Engineer: The target is a MoaD/ThiS family protein from a Nitrososphaeria archaeon, and the site is a largely acidic patch of helices and loops. The binder is a nanobody, numbered sequentially rather than by an antibody scheme.

Target: MQVLIGLLSRQDFLYGVAIIRGGLGGAYPLITVKTRYYAYLREVTGLREEEIALEEGSTVADLVEKLVKRYGEPLRRYILTEDMELRPNIAVAVNGVKVSEEPLRKTLREGDTVVILPPISGGT

Starting binder: QVQLVESGGGLVRTGGSLRLSCAASGSLSDFSYFKWYRQAPGLQREWIATILSKDTINYASSVEGRFTGSRENEETVYLYLNNLEPEDTAVYYCEVSSLSLREGYWGQGTQVTVSS

Predicted structure:
């Protein structure tokens, strides 16, 4: 049972509802990843870093979906194109290693640190 | 399983208008968004609009100003085609997708034919 449907939630309530529902439809195992923010993303989020709970087996795409929901269009348009593809200049690193192929498909694990590297070459 | 049904296509004269609709049935994720594409004979499929929400709709430059998308609810979107030209003749497709899906769900398409 996905906890987002029919719930009016604060950020923490959504994760808590997933844990509580074990008796009604089964609890989903959660992992925690850390997202670090630099440059404009630090301005958008107001944070240097943040812990995000995801279902086990989640990918970078699942992480990005949660961030877009939380931070809205400013984050979305900076990372994604108008047709919802990762912008060519955006890089994703997991545990300090750049993901060179299909960054959105990269599976995340408990304790992973994810960095979304925005374009920083605004000066030519 | 998600199924999409497009409708509203037809034959129209140059300068005319049509409203296409796309209705989804089945279970959609909370992060689903709709896209409109078109494919003219002998050409590659062209993205024309993405409908993220009632308030956020992105357009390809080729149709901006003439086509308007809207979202009625979580399962239904429209595409208003205005000032149609013969070059707009194509099969118009709707897709529902999300970032986490490798492949979106597609309808069978609806034919739009614009006569001179």

Analyst: The structures and binding effects here are a prediction model's presumably reasonable guesses, not measurements.

Engineer: All mutations are in the binder. T50 in CDR2 hydrogen-bonds to the backbone of target E82. Summarise the binding consequence of T50K.

Analyst: Reduced predicted binding. Lysine forms a salt bridge with target D83, but binder K35 loses its hold there, suggesting competition. Binder D30 gains salt bridges to target K66 and K69, while binder F31 leaves the latter.

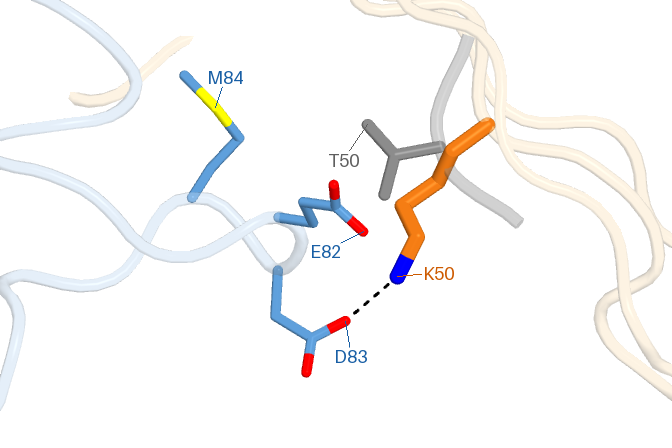
T50K near target E82, D83 and M84, with the old side chain gray, the new orange and target residues blue. These views use one predicted model apiece and draw its polar contacts as dashes; the text goes by what most predictions agree on, which may be fewer bonds.

Engineer: F31 lies against target E65 and K69, K35 bonds to target D83's backbone, and S100's backbone bonds to target E65 and R105. Explain what F31E, K35R and S100G do to binding.

Analyst: They severely impair predicted binding. No reliable pose emerges, and the three effects can't be separated.

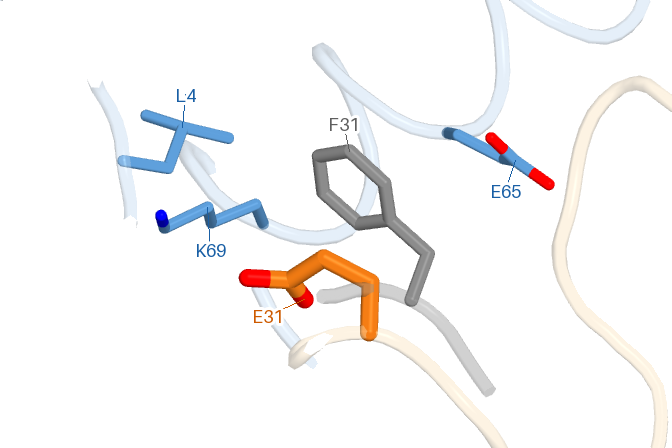
F31E overlaid on the earlier pose, near target E65 and K69.

Engineer: R102 in CDR3 forms a salt bridge with target E102 and rests against target R105. How would R102P change the interaction?

Analyst: It would be expected to weaken it greatly. The placement is uncertain, but proline removes the charge and may distort the loop.

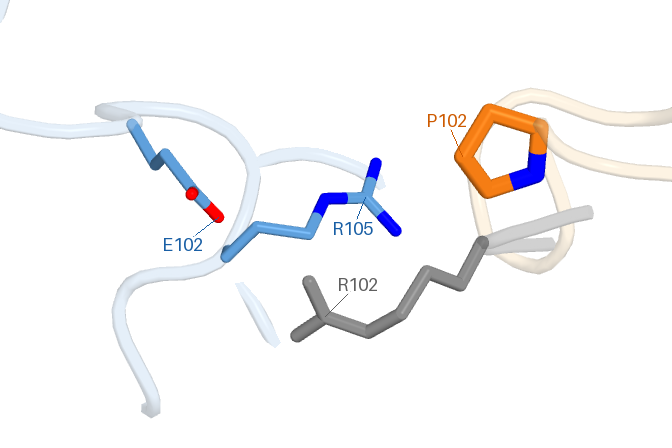
R102P overlaid on the earlier pose, near target E102 and R105.

Engineer: F31 in CDR1 touches target E65 and K69, and L52 in CDR2 touches target M84. Summarise the consequence of F31N with L52H.

Analyst: Reduced predicted binding, with no dependable pose. Making two hydrophobic contacts more polar may cost packing.

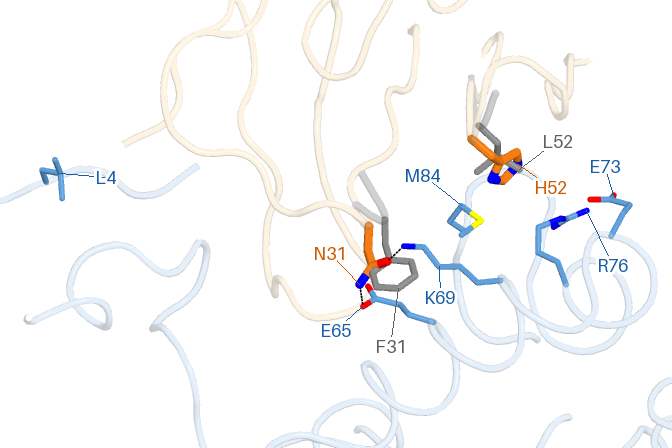
F31N and L52H near target E65, K69 and M84.

Engineer: D30 has no steady contact, T50 bonds to target E82, and L99 in CDR3 nestles among target V64, E65, L80 and M84. Explain what D30F, T50N and L99Y do.

Analyst: They sharply impair modelled binding, leaving the contacts unresolved. Tyrosine may be too bulky there, though it isn't tested alone.

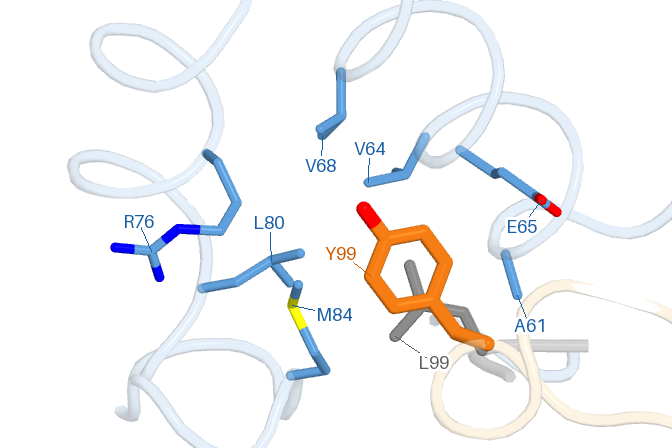
L99Y near target V64, E65, L80 and M84.

Engineer: How would R102V, replacing the arginine paired with target E102, change the interaction?

Analyst: It would weaken it greatly, the prediction says, with no clear pose. Since valine and proline both do badly, losing the long, positive side chain probably matters.

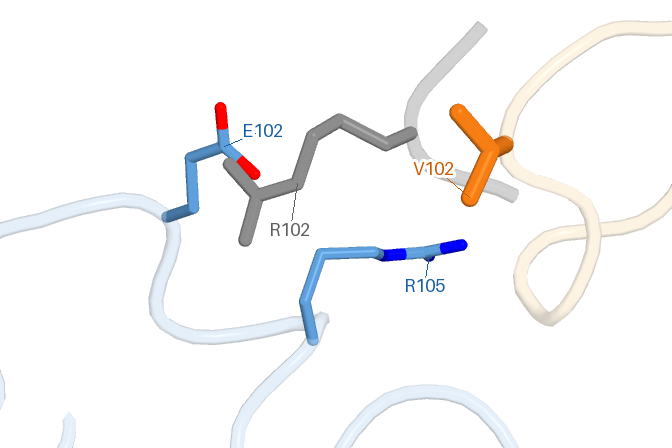
R102V near target E102 and R105.

Engineer: N58 bonds to target E82's backbone, S100 bonds to target E65 and R105, and L101 grazes target R105. Summarise the consequence of N58S, S100Y and L101I.

Analyst: Greatly reduced predicted binding. Without a trustworthy pose, the cause is unclear. The starting design remains the running best.

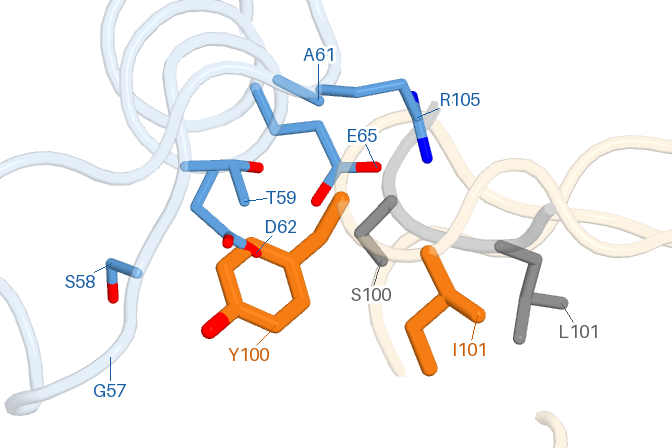
S100Y and L101I overlaid on the earlier pose, near target A61, D62, E65 and R105.

Engineer: T50 bonds to target E82's backbone, and L101 brushes target R105. Explain what T50I with L101M does.

Analyst: It enhances predicted binding and becomes the running best. Isoleucine trades the hydrogen bond for packing against target D83 and M84, while methionine still only brushes target R105. Binder S98 and S100 gain hydrogen bonds to target E65. These gains may help, but neither mutation is isolated.

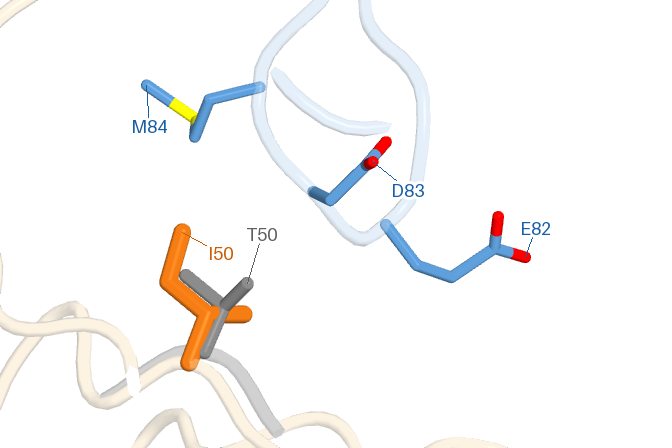
T50I near target E82, D83 and M84.

Engineer: S100 now bonds to target E65 through its side chain, and to target E65 and R105 through its backbone. How would S100V change the interaction?

Analyst: It would be expected to weaken it. Valine meets target A61 and D62, but those bonds disappear, along with binder S98's. The packing apparently doesn't compensate here.

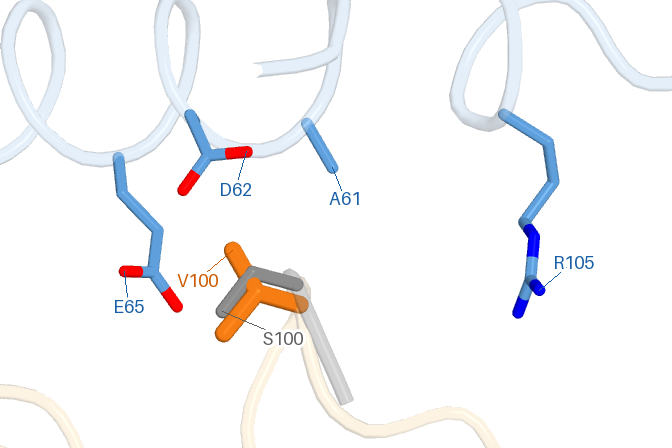
S100V near target A61, D62, E65 and R105.

Engineer: L52 touches target R76 and M84, S100 bonds to target E65 and R105, and R102 leans on target R105. Summarise the consequence of L52V, S100D and R102D.

Analyst: Greatly reduced predicted binding, with no settled placement. Acidic target D62, E65 and E102 may repel the new aspartates.

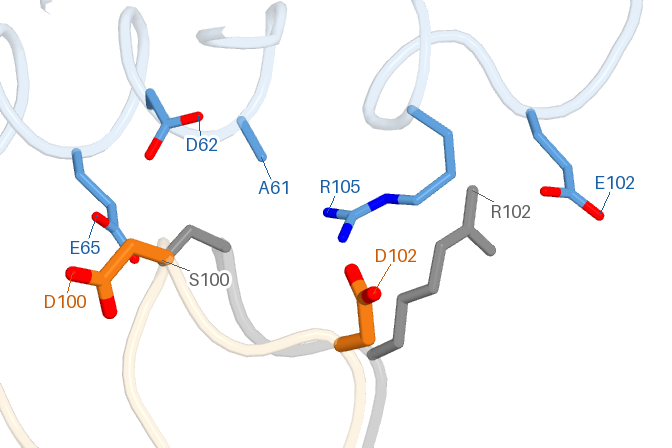
S100D and R102D overlaid on the earlier pose, near target D62, E65, E102 and R105.

Engineer: Y33 touches target M84, S98 bonds to target E65, and L99 sits among target V64, L80 and M84. Explain what Y33R, S98N and L99I do.

Analyst: They severely impair computed binding and yield no reliable pose. Disturbed packing around target M84 is one possible cause.

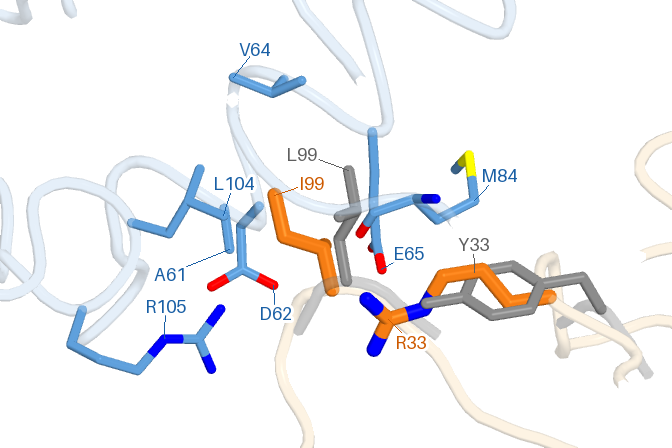
L99I and Y33R overlaid on the earlier pose, near target V64, E65 and M84.

Engineer: I50 touches target D83 and M84, N58 bonds to target E82, and S100 bonds to target E65 and R105. How would I50T, N58H and S100V change the interaction?

Analyst: They would strengthen it, by prediction, making this variant the running best. Threonine regains target E82's backbone, histidine hydrogen-bonds to target E73 and R76, and valine contacts target A61 and D62. Binder R102 recovers its salt bridge and F31 reaches target V68, although binder S98 and L99 lose bonds to target E65, and L52 leaves target R76. Since S100V alone loses ground, one or both CDR2 mutations probably tip the balance.

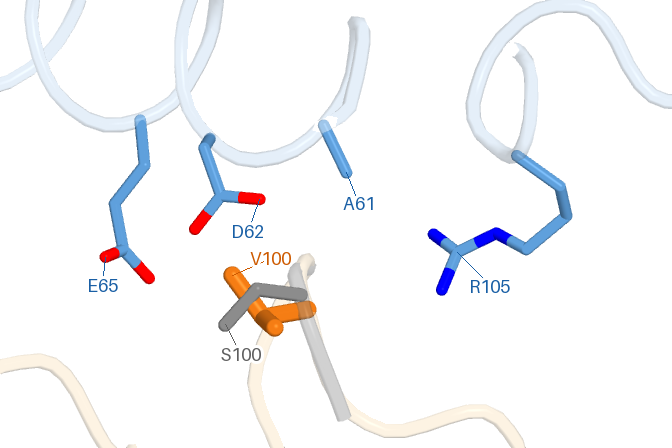
S100V near target A61, D62, E65 and R105.

Engineer: F31 now lies against target E65, V68 and K69. Summarise the consequence of F31G.

Analyst: Enhanced predicted binding, so this becomes the running best. Glycine hardly reaches target E65 and K69, and the contacts don't explain the gain.

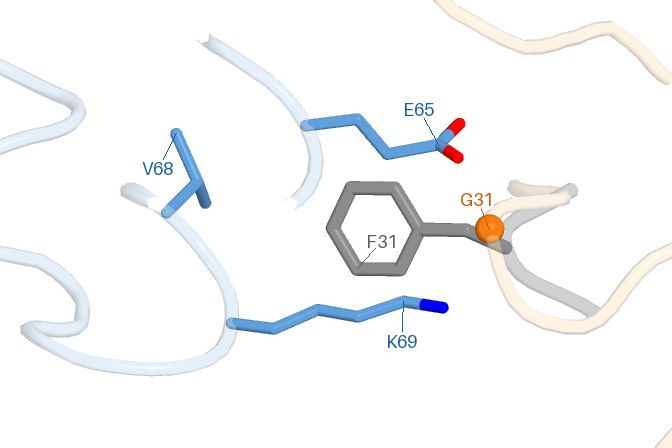
F31G near target E65, V68 and K69.

Engineer: L52 rests on target M84. Explain what L52I does.

Analyst: It impairs predicted binding. Isoleucine keeps that contact, but branching nearer the backbone may fit less well.

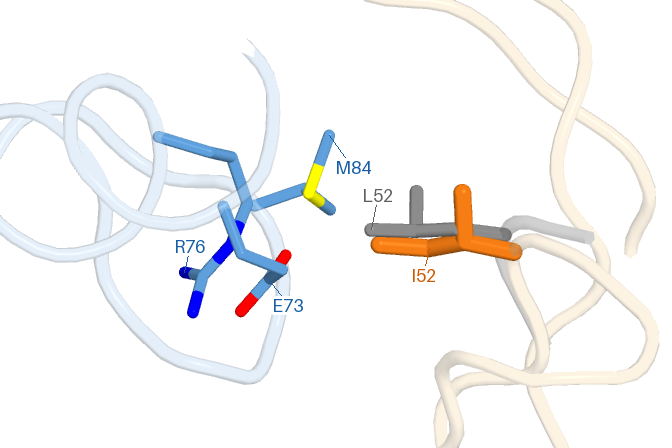
L52I near target E73, R76 and M84.

Engineer: In CDR2, L52 touches target M84 and T56 touches target E73. How would L52V with T56I change the interaction?

Analyst: It would be expected to weaken it greatly. Both contacts persist, but binder H58 loses its hydrogen bond to target E73, which may contribute.

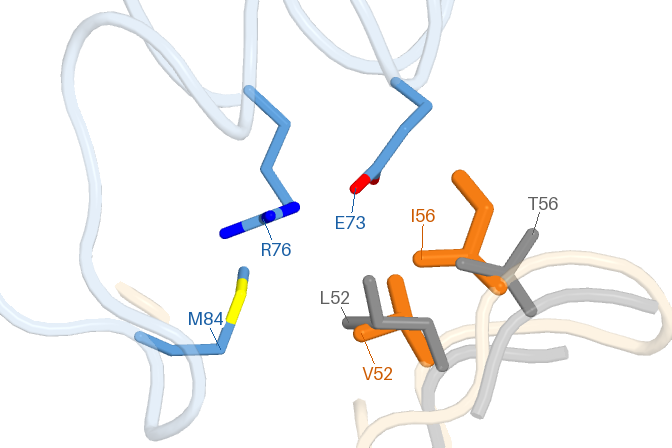
L52V and T56I near target E73, R76 and M84.

Engineer: T56 touches target E73, L99 sits among target V64, L80 and M84, and M101 grazes target R105. Summarise the consequence of T56N, L99V and M101E.

Analyst: Greatly reduced modelled binding, with the pose unresolved. Valine may be too short, or glutamate unwelcome near this acidic surface.

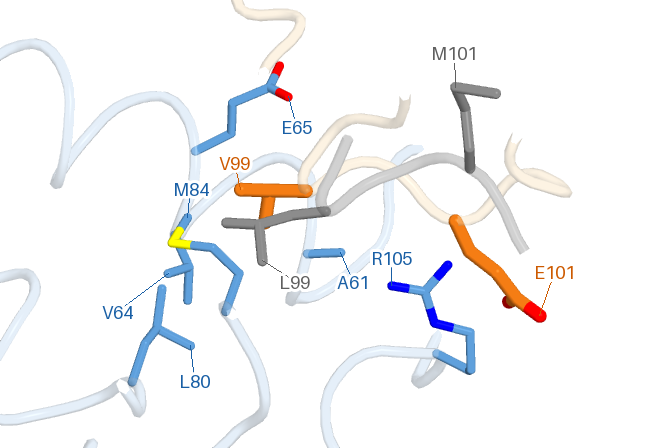
L99V and M101E overlaid on the earlier pose, near target V64, L80, M84 and R105.

Engineer: D30 in CDR1 only skims target K69. Explain what D30L does.

Analyst: It sharply impairs predicted binding. Leucine merely brushes target E65, and such faint contacts don't explain so large a loss.

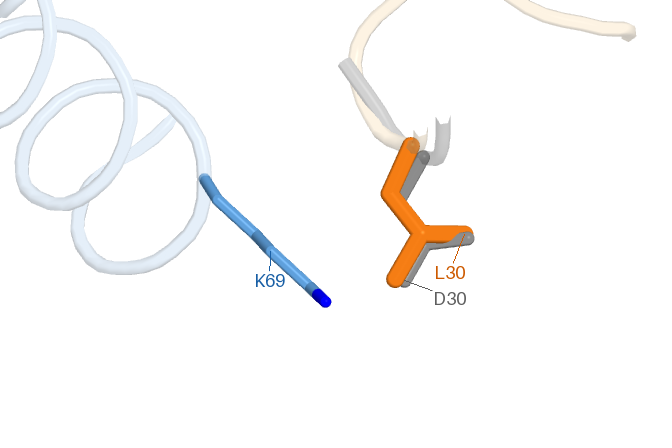
D30L near target K69.

Engineer: K35 in CDR1 lies against target D83 and bonds to its backbone. How would K35L change the interaction?

Analyst: It would greatly weaken the predicted interaction, leaving no dependable pose. Leucine offers neither the side-chain hydrogen bond nor the positive charge that likely suits this acidic loop.

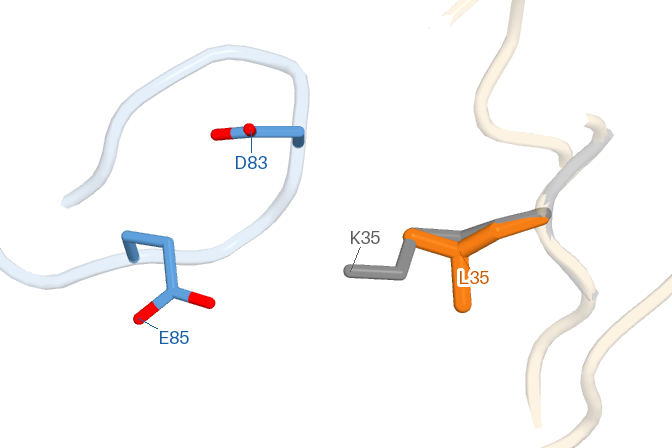
K35L overlaid on the earlier pose, near target D83 and E85.

Engineer: Y33 in CDR1 rests on target M84. Summarise the consequence of Y33H.

Analyst: Reduced predicted binding. Histidine keeps the contact, but its smaller, more polar ring may cover methionine less well.

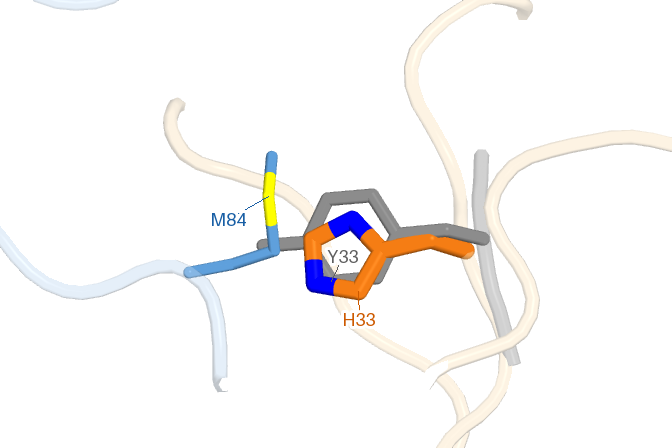
Y33H near target M84.

Engineer: Which design is best overall?

Analyst: The one carrying F31G, N58H, V100 from S100V, and L101M, with T50 restored. It has a confidently modelled interface and is predicted to bind far better than the start.

Final binder: QVQLVESGGGLVRTGGSLRLSCAASGSLSDGSYFKWYRQAPGLQREWIATILSKDTIHYASSVEGRFTGSRENEETVYLYLNNLEPEDTAVYYCEVSSLVMREGYWGQGTQVTVSS

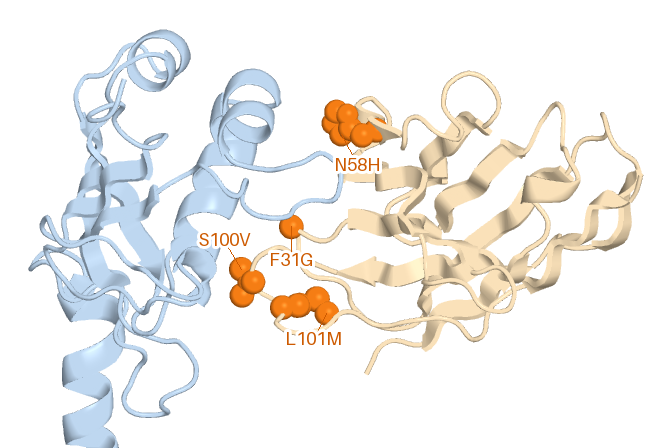
The final complex, with the target pale blue, the binder pale orange and side chains differing from the start as orange spheres.

Engineer: What does this target want from a binder?

Analyst: The predictions favor hydrophobic packing around target M84 from binder Y33, L52 and L99, the last also reaching target V64 and L80. Polar contacts surround it: binder K35 and T50 bond to the backbone of target D83 and E82, with framework W47 alongside. Binder H58 bridges target E73 and R76 beside binder T56, and binder R102 pairs with target E102.

In the binder, they also favor aspartate at 30 and glycine at 31, while valine at 100 comes out ahead only alongside T50 and H58. They disfavor hydrophobic replacements at 30, 35 and 102, lysine at 50, histidine at 33 and branching near the backbone at 52. Replacing L99 or adding acidic residues to CDR3 also looks unfavorable, though that evidence comes only from combined mutations.